Nanobody edits against an Erythrobacter BolA family protein

The target was a BolA family transcriptional regulator from Erythrobacter. Its binding site combined helical residues with neighboring loops, and the binder was a 117-residue nanobody (VHH).

Target sequence: MPMSAREIEDAILAALPGAVVELTDLAGDDDHWAAKVTAPQFAGLSRVAQHKLVYNALGGRMGGVLHALQVTTAVPT

Starting nanobody: EVQLVESGGGLVQPGGSLRLSCVGSGRVSISDGAGWYRQAPGQEPEFLARIASGGDTLYADSVKGRFTISRDLAKSTVYLQMDYLKPEDTAVYYCNALISDEGRFAWGQGTQVTVSS

In silico complex, binder last:
Amino acid sequence: MPMSAREIEDAILAALPGAVVELTDLAGDDDHWAAKVTAPQFAGLSRVAQHKLVYNALGGRMGGVLHALQVTTAVPT
Amino acid sequence: EVQLVESGGGLVQPGGSLRLSCVGSGRVSISDGAGWYRQAPGQEPEFLARIASGGDTLYADSVKGRFTISRDLAKSTVYLQMDYLKPEDTAVYYCNALISDEGRFAWGQGTQVTVSS
Repeated sequence: MPMSAREIEDAILAALPGAVVELTDLAGDDDHWAAKVTAPQFAGLSRVAQHKLVYNALGGRMGGVLHALQVTTAVPT
Repeated sequence: EVQLVESGGGLVQPGGSLRLSCVGSGRVSISDGAGWYRQAPGQEPEFLARIASGGDTLYADSVKGRFTISRDLAKSTVYLQMDYLKPEDTAVYYCNALISDEGRFAWGQGTQVTVSS
């Protein structure tokens, strides 16, 4: 089930307070997204652990959203 | 089971200090990193400080120089020392840490800090 940009951003911000989320709708269809997530919670975590935090923020929509979501993570400077 | 419990909040005068504690139990991994956050009524939650698995710290600009995060891994406890407190620091304070092998955070129920004369 696709999520809107606002739904994706809200879910990530709820799980990762202080994060900055930059979303791109790759196909213009509200179904294929690239997300760059910059979050203080990523400090000291592996890239895999950082990505898990983002995908798990999206909860039970993981199957569909995971297929259609490209994630880049960063630590704030 | 998974539990984080914050304590040490209270009423303090401007310029005062408090030390908050957050004790983890169950499958909580303080050693993989822990953080402190706060939320005032009508505000979004605010990140304050994080201590990473290697012991490196990161602070929000709003509290840098006034707040210090530390930990005691033997006690599964993370601390927030808060100095030079101001009325705008009034909020409920929360800690978090990773739940082992789940890729998500456990959160405490919060402890109230009130800075007022």

Residues are numbered sequentially along each chain, not by an antibody scheme. All structures and binding outcomes were computed, and none was measured experimentally.

The site included target Leu16 and Pro17, the stretch from Pro40 to Leu45, and helical Leu53 and Asn56. Each design edited the nanobody and was compared with the baseline, the best design up to that point, initially the starting sequence.

Leu58Phe changed a CDR2 residue that packed against target Pro40. Predicted affinity fell sharply, and no reliable binding pose emerged. The aromatic ring may have been too bulky for the space beside the proline.

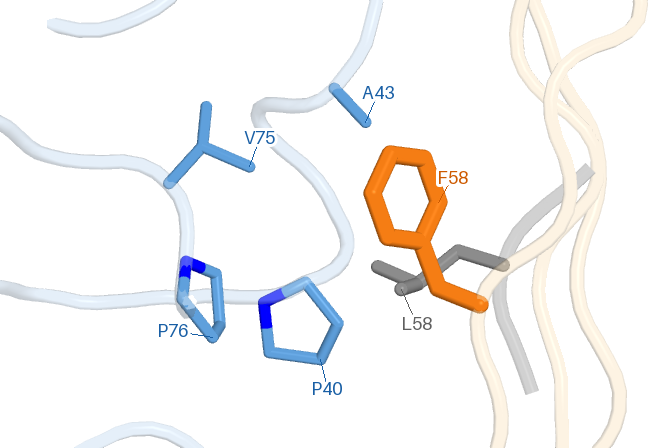
Leu58Phe near target Pro40, Ala43, Val75 and Pro76, with the old side chain in gray, the new one in orange and target residues in blue. These views use one predicted model apiece and draw its polar contacts as dashes; the text counts only contacts that most of the models share.

Phe105Met replaced a CDR3 ring that lay against target Leu16, Gln41 and Leu53. The design ranked far worse and could not be placed with confidence. Methionine is also hydrophobic, but its flexible chain probably substituted poorly for a broad, rigid ring.

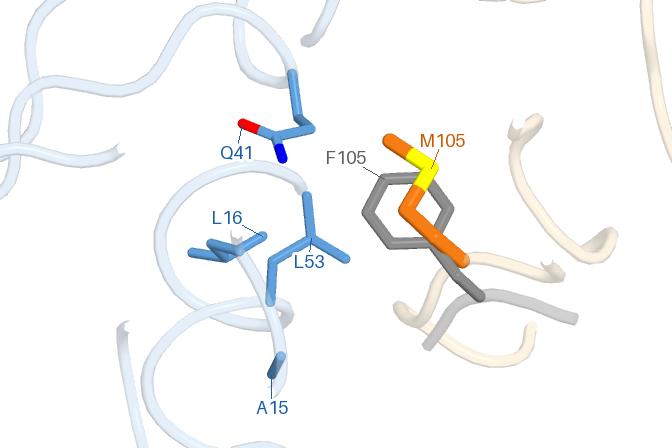
Phe105Met with target Ala15, Leu16, Gln41 and Leu53.

Gly54Asp added a charged side chain at a CDR2 position with no steady target contact. It was computed to be highly unfavorable, leaving the pose uncertain. Contacts did not explain this, though the loop may need a backbone conformation that glycine adopts more easily.

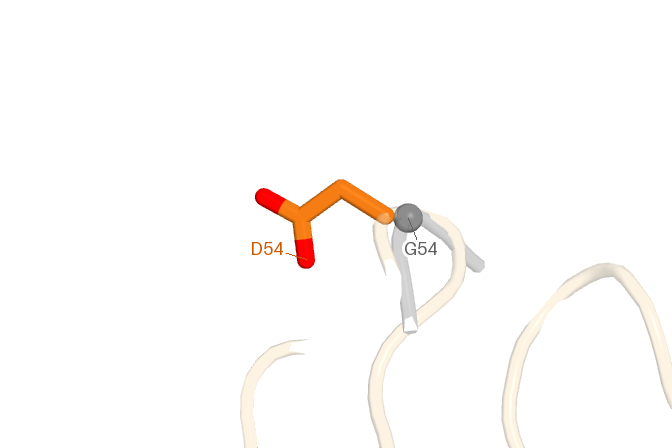
Gly54Asp, with no target residue near enough to be drawn.

Ser53Arg + Leu98Phe + Phe105Ile altered the CDR2 serine that hydrogen-bonded to the backbone of target Gly44, the CDR3 leucine on target Leu45, and the ring on target Leu16, Gln41 and Leu53. The combination ranked far worse, with no dependable pose. The loss could not be assigned to any one edit.

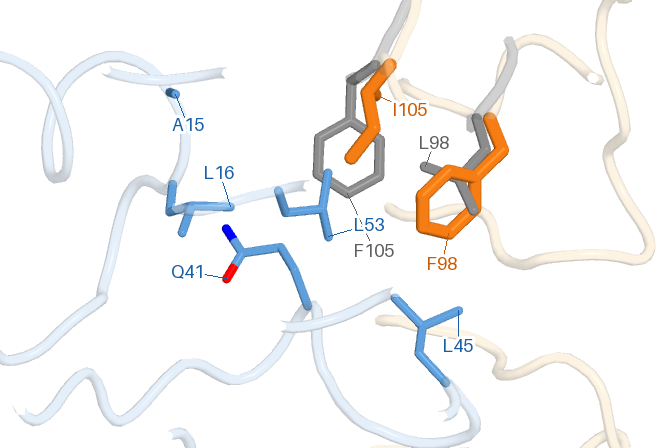
Phe105Ile and Leu98Phe overlaid on the baseline pose, with target Ala15, Leu16, Gln41, Leu45 and Leu53.

Leu98Phe was next made alone, at the contact with target Leu45. It was predicted to be strongly deleterious, and the binding mode was unresolved. This edit was thus sufficient for a large loss, possibly because the contact had room for leucine but not for a ring.

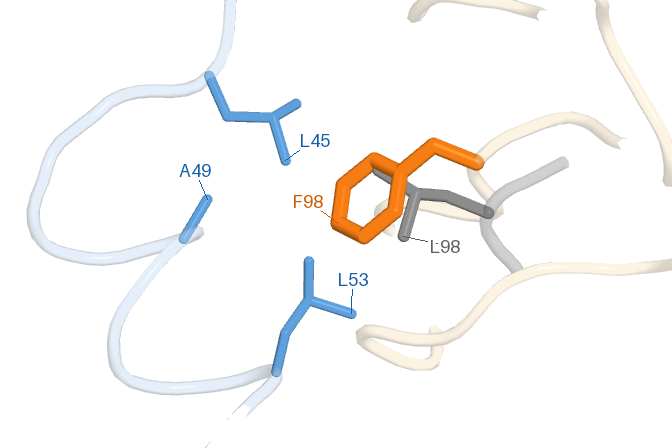
Leu98Phe with target Leu45, Ala49 and Leu53.

Phe105Gln put an amide in place of the ring contacting target Leu16, Gln41 and Leu53. The design ranked worse and lacked a trustworthy pose. As with methionine, a flexible chain probably could not reproduce the ring's packing against the leucines.

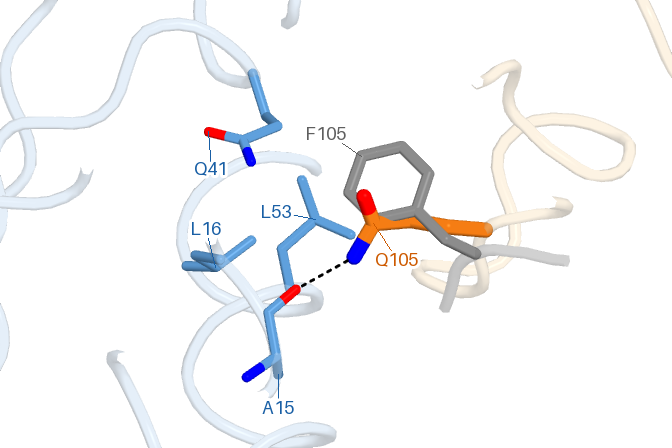
Phe105Gln with target Ala15, Leu16, Gln41 and Leu53.

Ala52Asp + Ser53Leu + Arg104Met changed the CDR2 alanine resting on target Ala43, the serine bonded to target Gly44, and a CDR3 arginine that only grazed target Leu53 and Asn56. Predicted affinity dropped steeply, and no convincing complex formed. A charge against Ala43 was one plausible cost, but the edits were not separated.

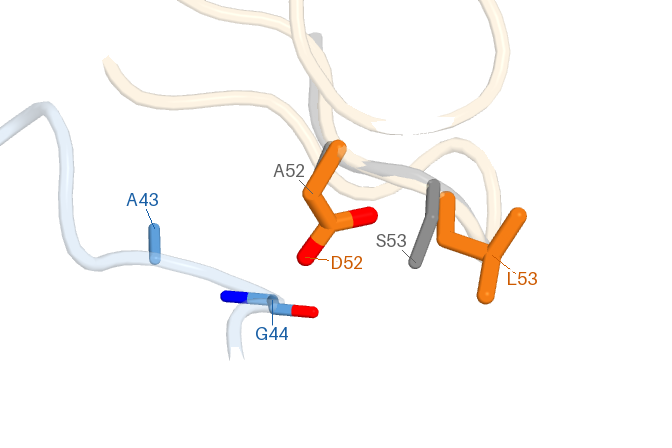
Ala52Asp and Ser53Leu overlaid on the baseline pose, with target Ala43 and Gly44.

Arg50Lys exchanged a CDR2 residue that packed on target Gln41 and hydrogen-bonded to the backbone of Gln41 and Ala43. The design ranked far worse, its pose undetermined. Positive charge alone was apparently not enough, and lysine may have matched neither the shape nor the bonding geometry of arginine.

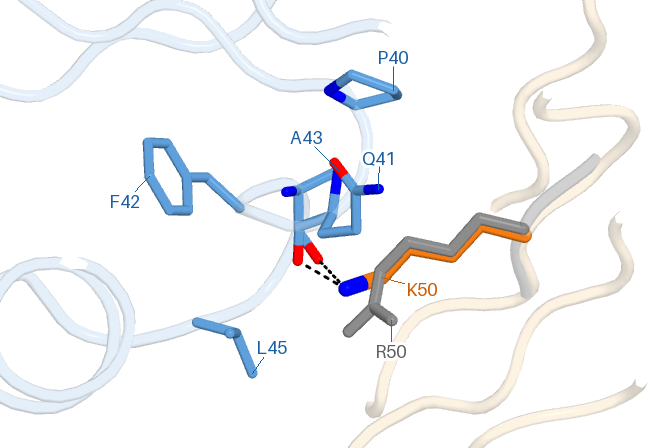
Arg50Lys with target Pro40, Gln41, Phe42, Ala43 and Leu45.

Arg50Tyr placed an aromatic ring at the same contact with target Gln41 and Ala43. The edit was computed to be very unfavorable and gave no reliable pose. The long, rigid phenol may have fitted poorly against this stretch of backbone.

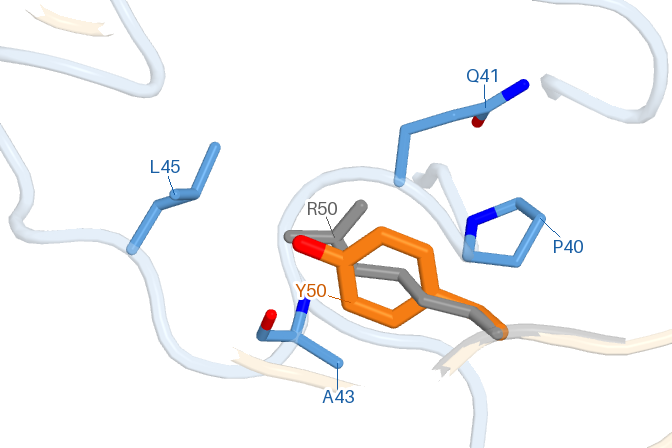
Arg50Tyr overlaid on the baseline pose, with target Pro40, Gln41, Ala43 and Leu45.

Leu58Trp enlarged the side chain on target Pro40. Predicted affinity fell markedly, and the nanobody had no well-defined placement. Together with the phenylalanine result, this suggested limited room at that contact.

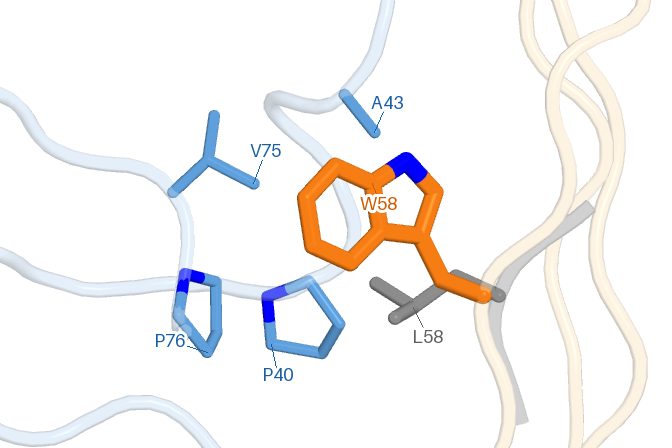
Leu58Trp with target Pro40, Ala43, Val75 and Pro76.

Arg50Gly + Glu102Thr + Phe105Met removed the side chain bonded to target Gln41 and Ala43, changed a CDR3 residue whose backbone bonded to target Asn56, and replaced the ring on target Leu16, Gln41 and Leu53. The design ranked far worse, without a credible pose. Phe105Met had done as much alone, so little could be inferred about the other edits.

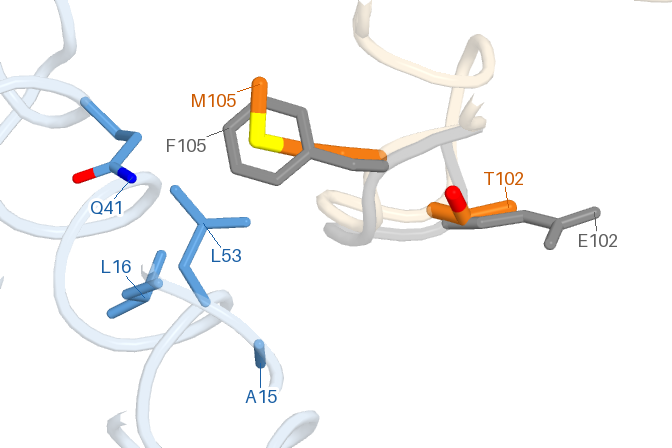
Phe105Met and Glu102Thr overlaid on the baseline pose, with target Ala15, Leu16, Gln41 and Leu53.

Ser53Asp substituted a carboxylate for the hydroxyl bonded to the backbone of target Gly44. It was predicted to be severely deleterious, and no pose was established. A charge may have been costly to bury beside target Gly44 and Leu45.

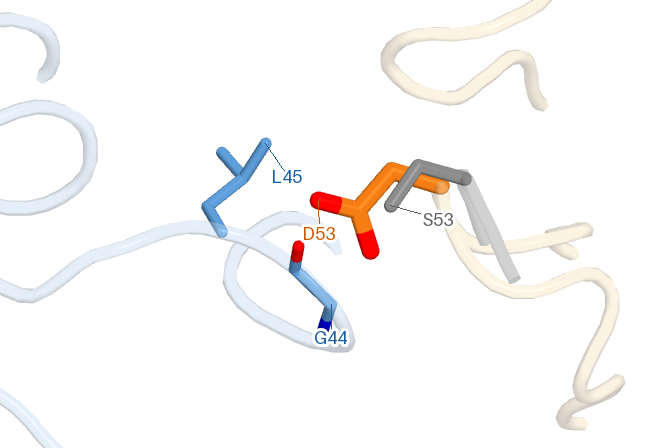
Ser53Asp overlaid on the baseline pose, with target Gly44 and Leu45.

Ser31Leu + Arg50His + Leu58Ile changed a CDR1 serine without steady target contact, the arginine bonded to target Gln41 and Ala43, and the leucine on target Pro40. The design ranked better and became the baseline. His50 packed on target Pro40 and Gln41 without the arginine's hydrogen bonds, Ile58 stayed on Pro40, and Leu31 made no lasting contact. Framework Tyr37 lost its packing on target Gln41 but kept its hydrogen bond. Compact side chains may have fitted better around Pro40, although no edit could be credited individually.

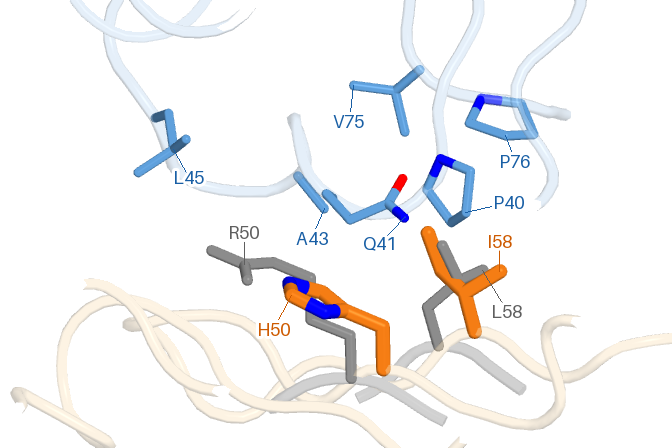
Arg50His and Leu58Ile with target Pro40, Gln41, Ala43, Leu45, Val75 and Pro76.

His50Asn replaced the imidazole now lying on target Pro40 and Gln41. Against the new baseline, predicted affinity fell sharply and the pose became unreliable. The smaller amide probably offered too little packing surface.

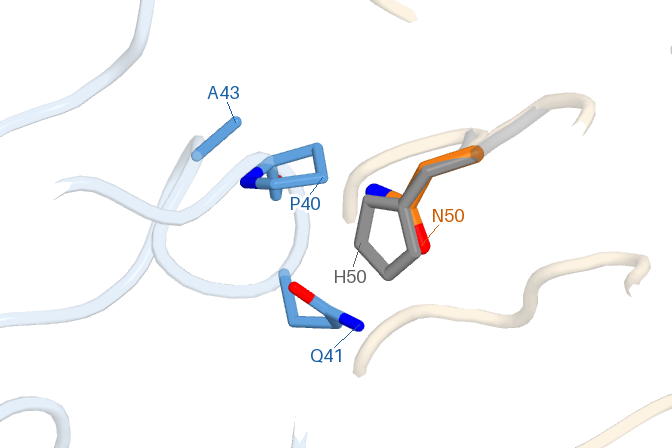
His50Asn overlaid on the baseline pose, with target Pro40, Gln41 and Ala43.

Ser53Pro removed the hydroxyl bonded to the backbone of target Gly44. The edit was computed to be favorable and joined the baseline. Pro53 packed against target Gly44 and Leu45. A compact nonpolar ring apparently suited this surface better than serine or aspartate, and it may also have stiffened CDR2.

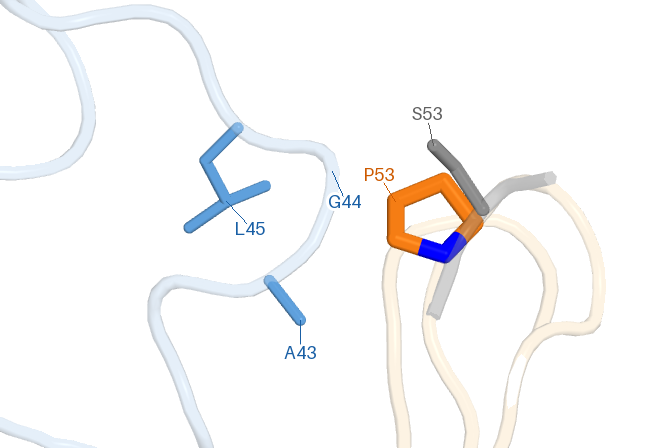
Ser53Pro with target Ala43, Gly44 and Leu45.

Glu102Gln neutralized a residue that bonded to target Asn56 through its own backbone. The edit was predicted to be neutral and was not carried forward. Gln102 kept the bond, consistent with a contact that did not depend on side-chain charge.

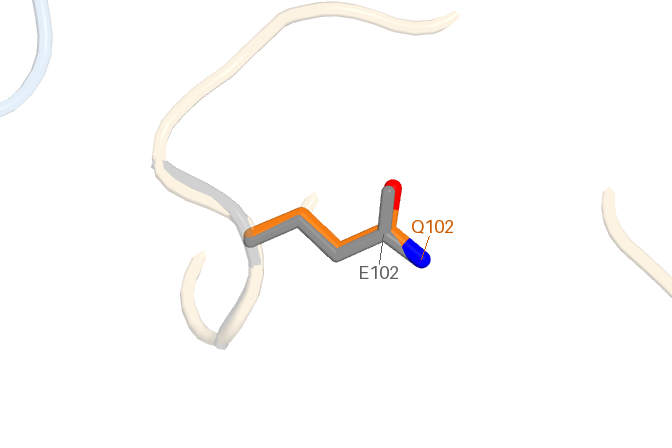
Glu102Gln, with no target residue close enough to be drawn.

His50Phe + Arg104Ile + Phe105Tyr changed the histidine on target Pro40 and Gln41, the arginine brushing target Leu53, and the ring on target Leu16, Gln41 and Leu53. The design ranked worse and was not kept. Phe50 additionally reached target Ala43, Ile104 packed on target Asn56, and Tyr105 retained the ring's packing while adding a hydrogen bond to the backbone of target Gln41. These added contacts did not explain the decline, and no edit was isolated as its cause.

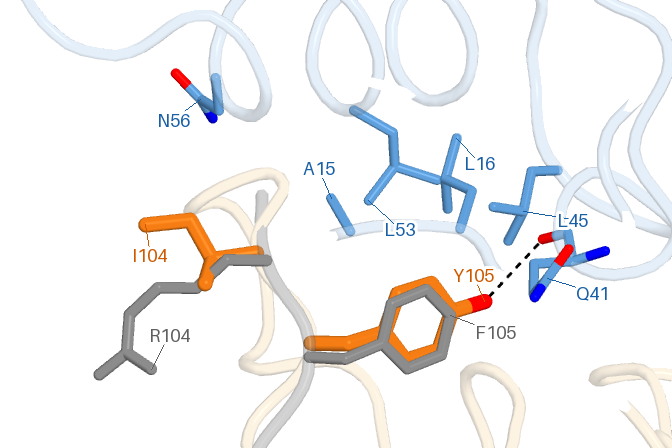
Phe105Tyr and Arg104Ile with target Ala15, Leu16, Gln41, Leu45, Leu53 and Asn56.

The best design overall carried Ser31Leu + Arg50His + Ser53Pro + Leu58Ile. It ranked far better than the starting nanobody, and its interface was predicted with moderate confidence.

Final nanobody: EVQLVESGGGLVQPGGSLRLSCVGSGRVSILDGAGWYRQAPGQEPEFLAHIAPGGDTIYADSVKGRFTISRDLAKSTVYLQMDYLKPEDTAVYYCNALISDEGRFAWGQGTQVTVSS

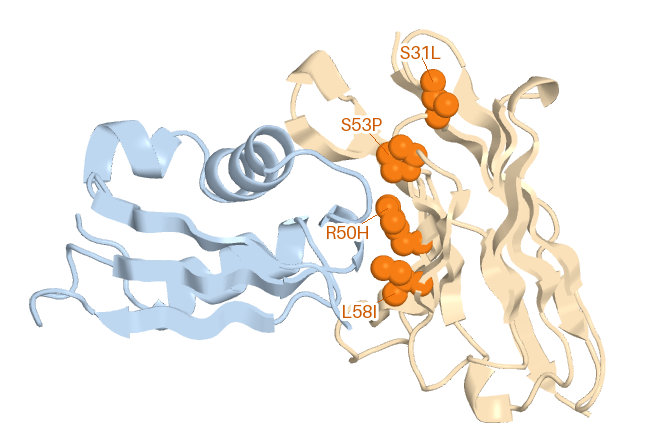
The final complex, with the target in pale blue, the nanobody in pale orange and the side chains that differ from the start as orange spheres.

The predictions favored close packing by CDR2 along target Pro40 to Leu45. They supported histidine at nanobody position 50 against Pro40 and Gln41, proline at 53 against Gly44 and Leu45, and an aliphatic side chain at 58 against Pro40, with Ala52 retained on Ala43. His50 and Ile58 arrived together with Leu31, so their separate contributions remained uncertain.

In CDR3, the predictions favored Leu98 on target Leu45 and Phe105 on target Leu16, Gln41 and Leu53. The nanobody backbone bonded to target Lys52 at Asp101 and to target Asn56 at Glu102 and Gly103, and position 102 tolerated glutamine. The unedited framework completed the interface, with Tyr37 and Trp107 on target Pro17, Tyr37 bonded to target Gln41, and Phe47 on target Pro40.

In the backgrounds tested, the predictions disfavored aromatic rings at nanobody positions 58 and 98, aspartate at 53 or 54, lysine, tyrosine or asparagine at 50, and methionine or glutamine at 105. Fit appeared to matter more than added hydrogen bonds, since both improvements gave up such bonds.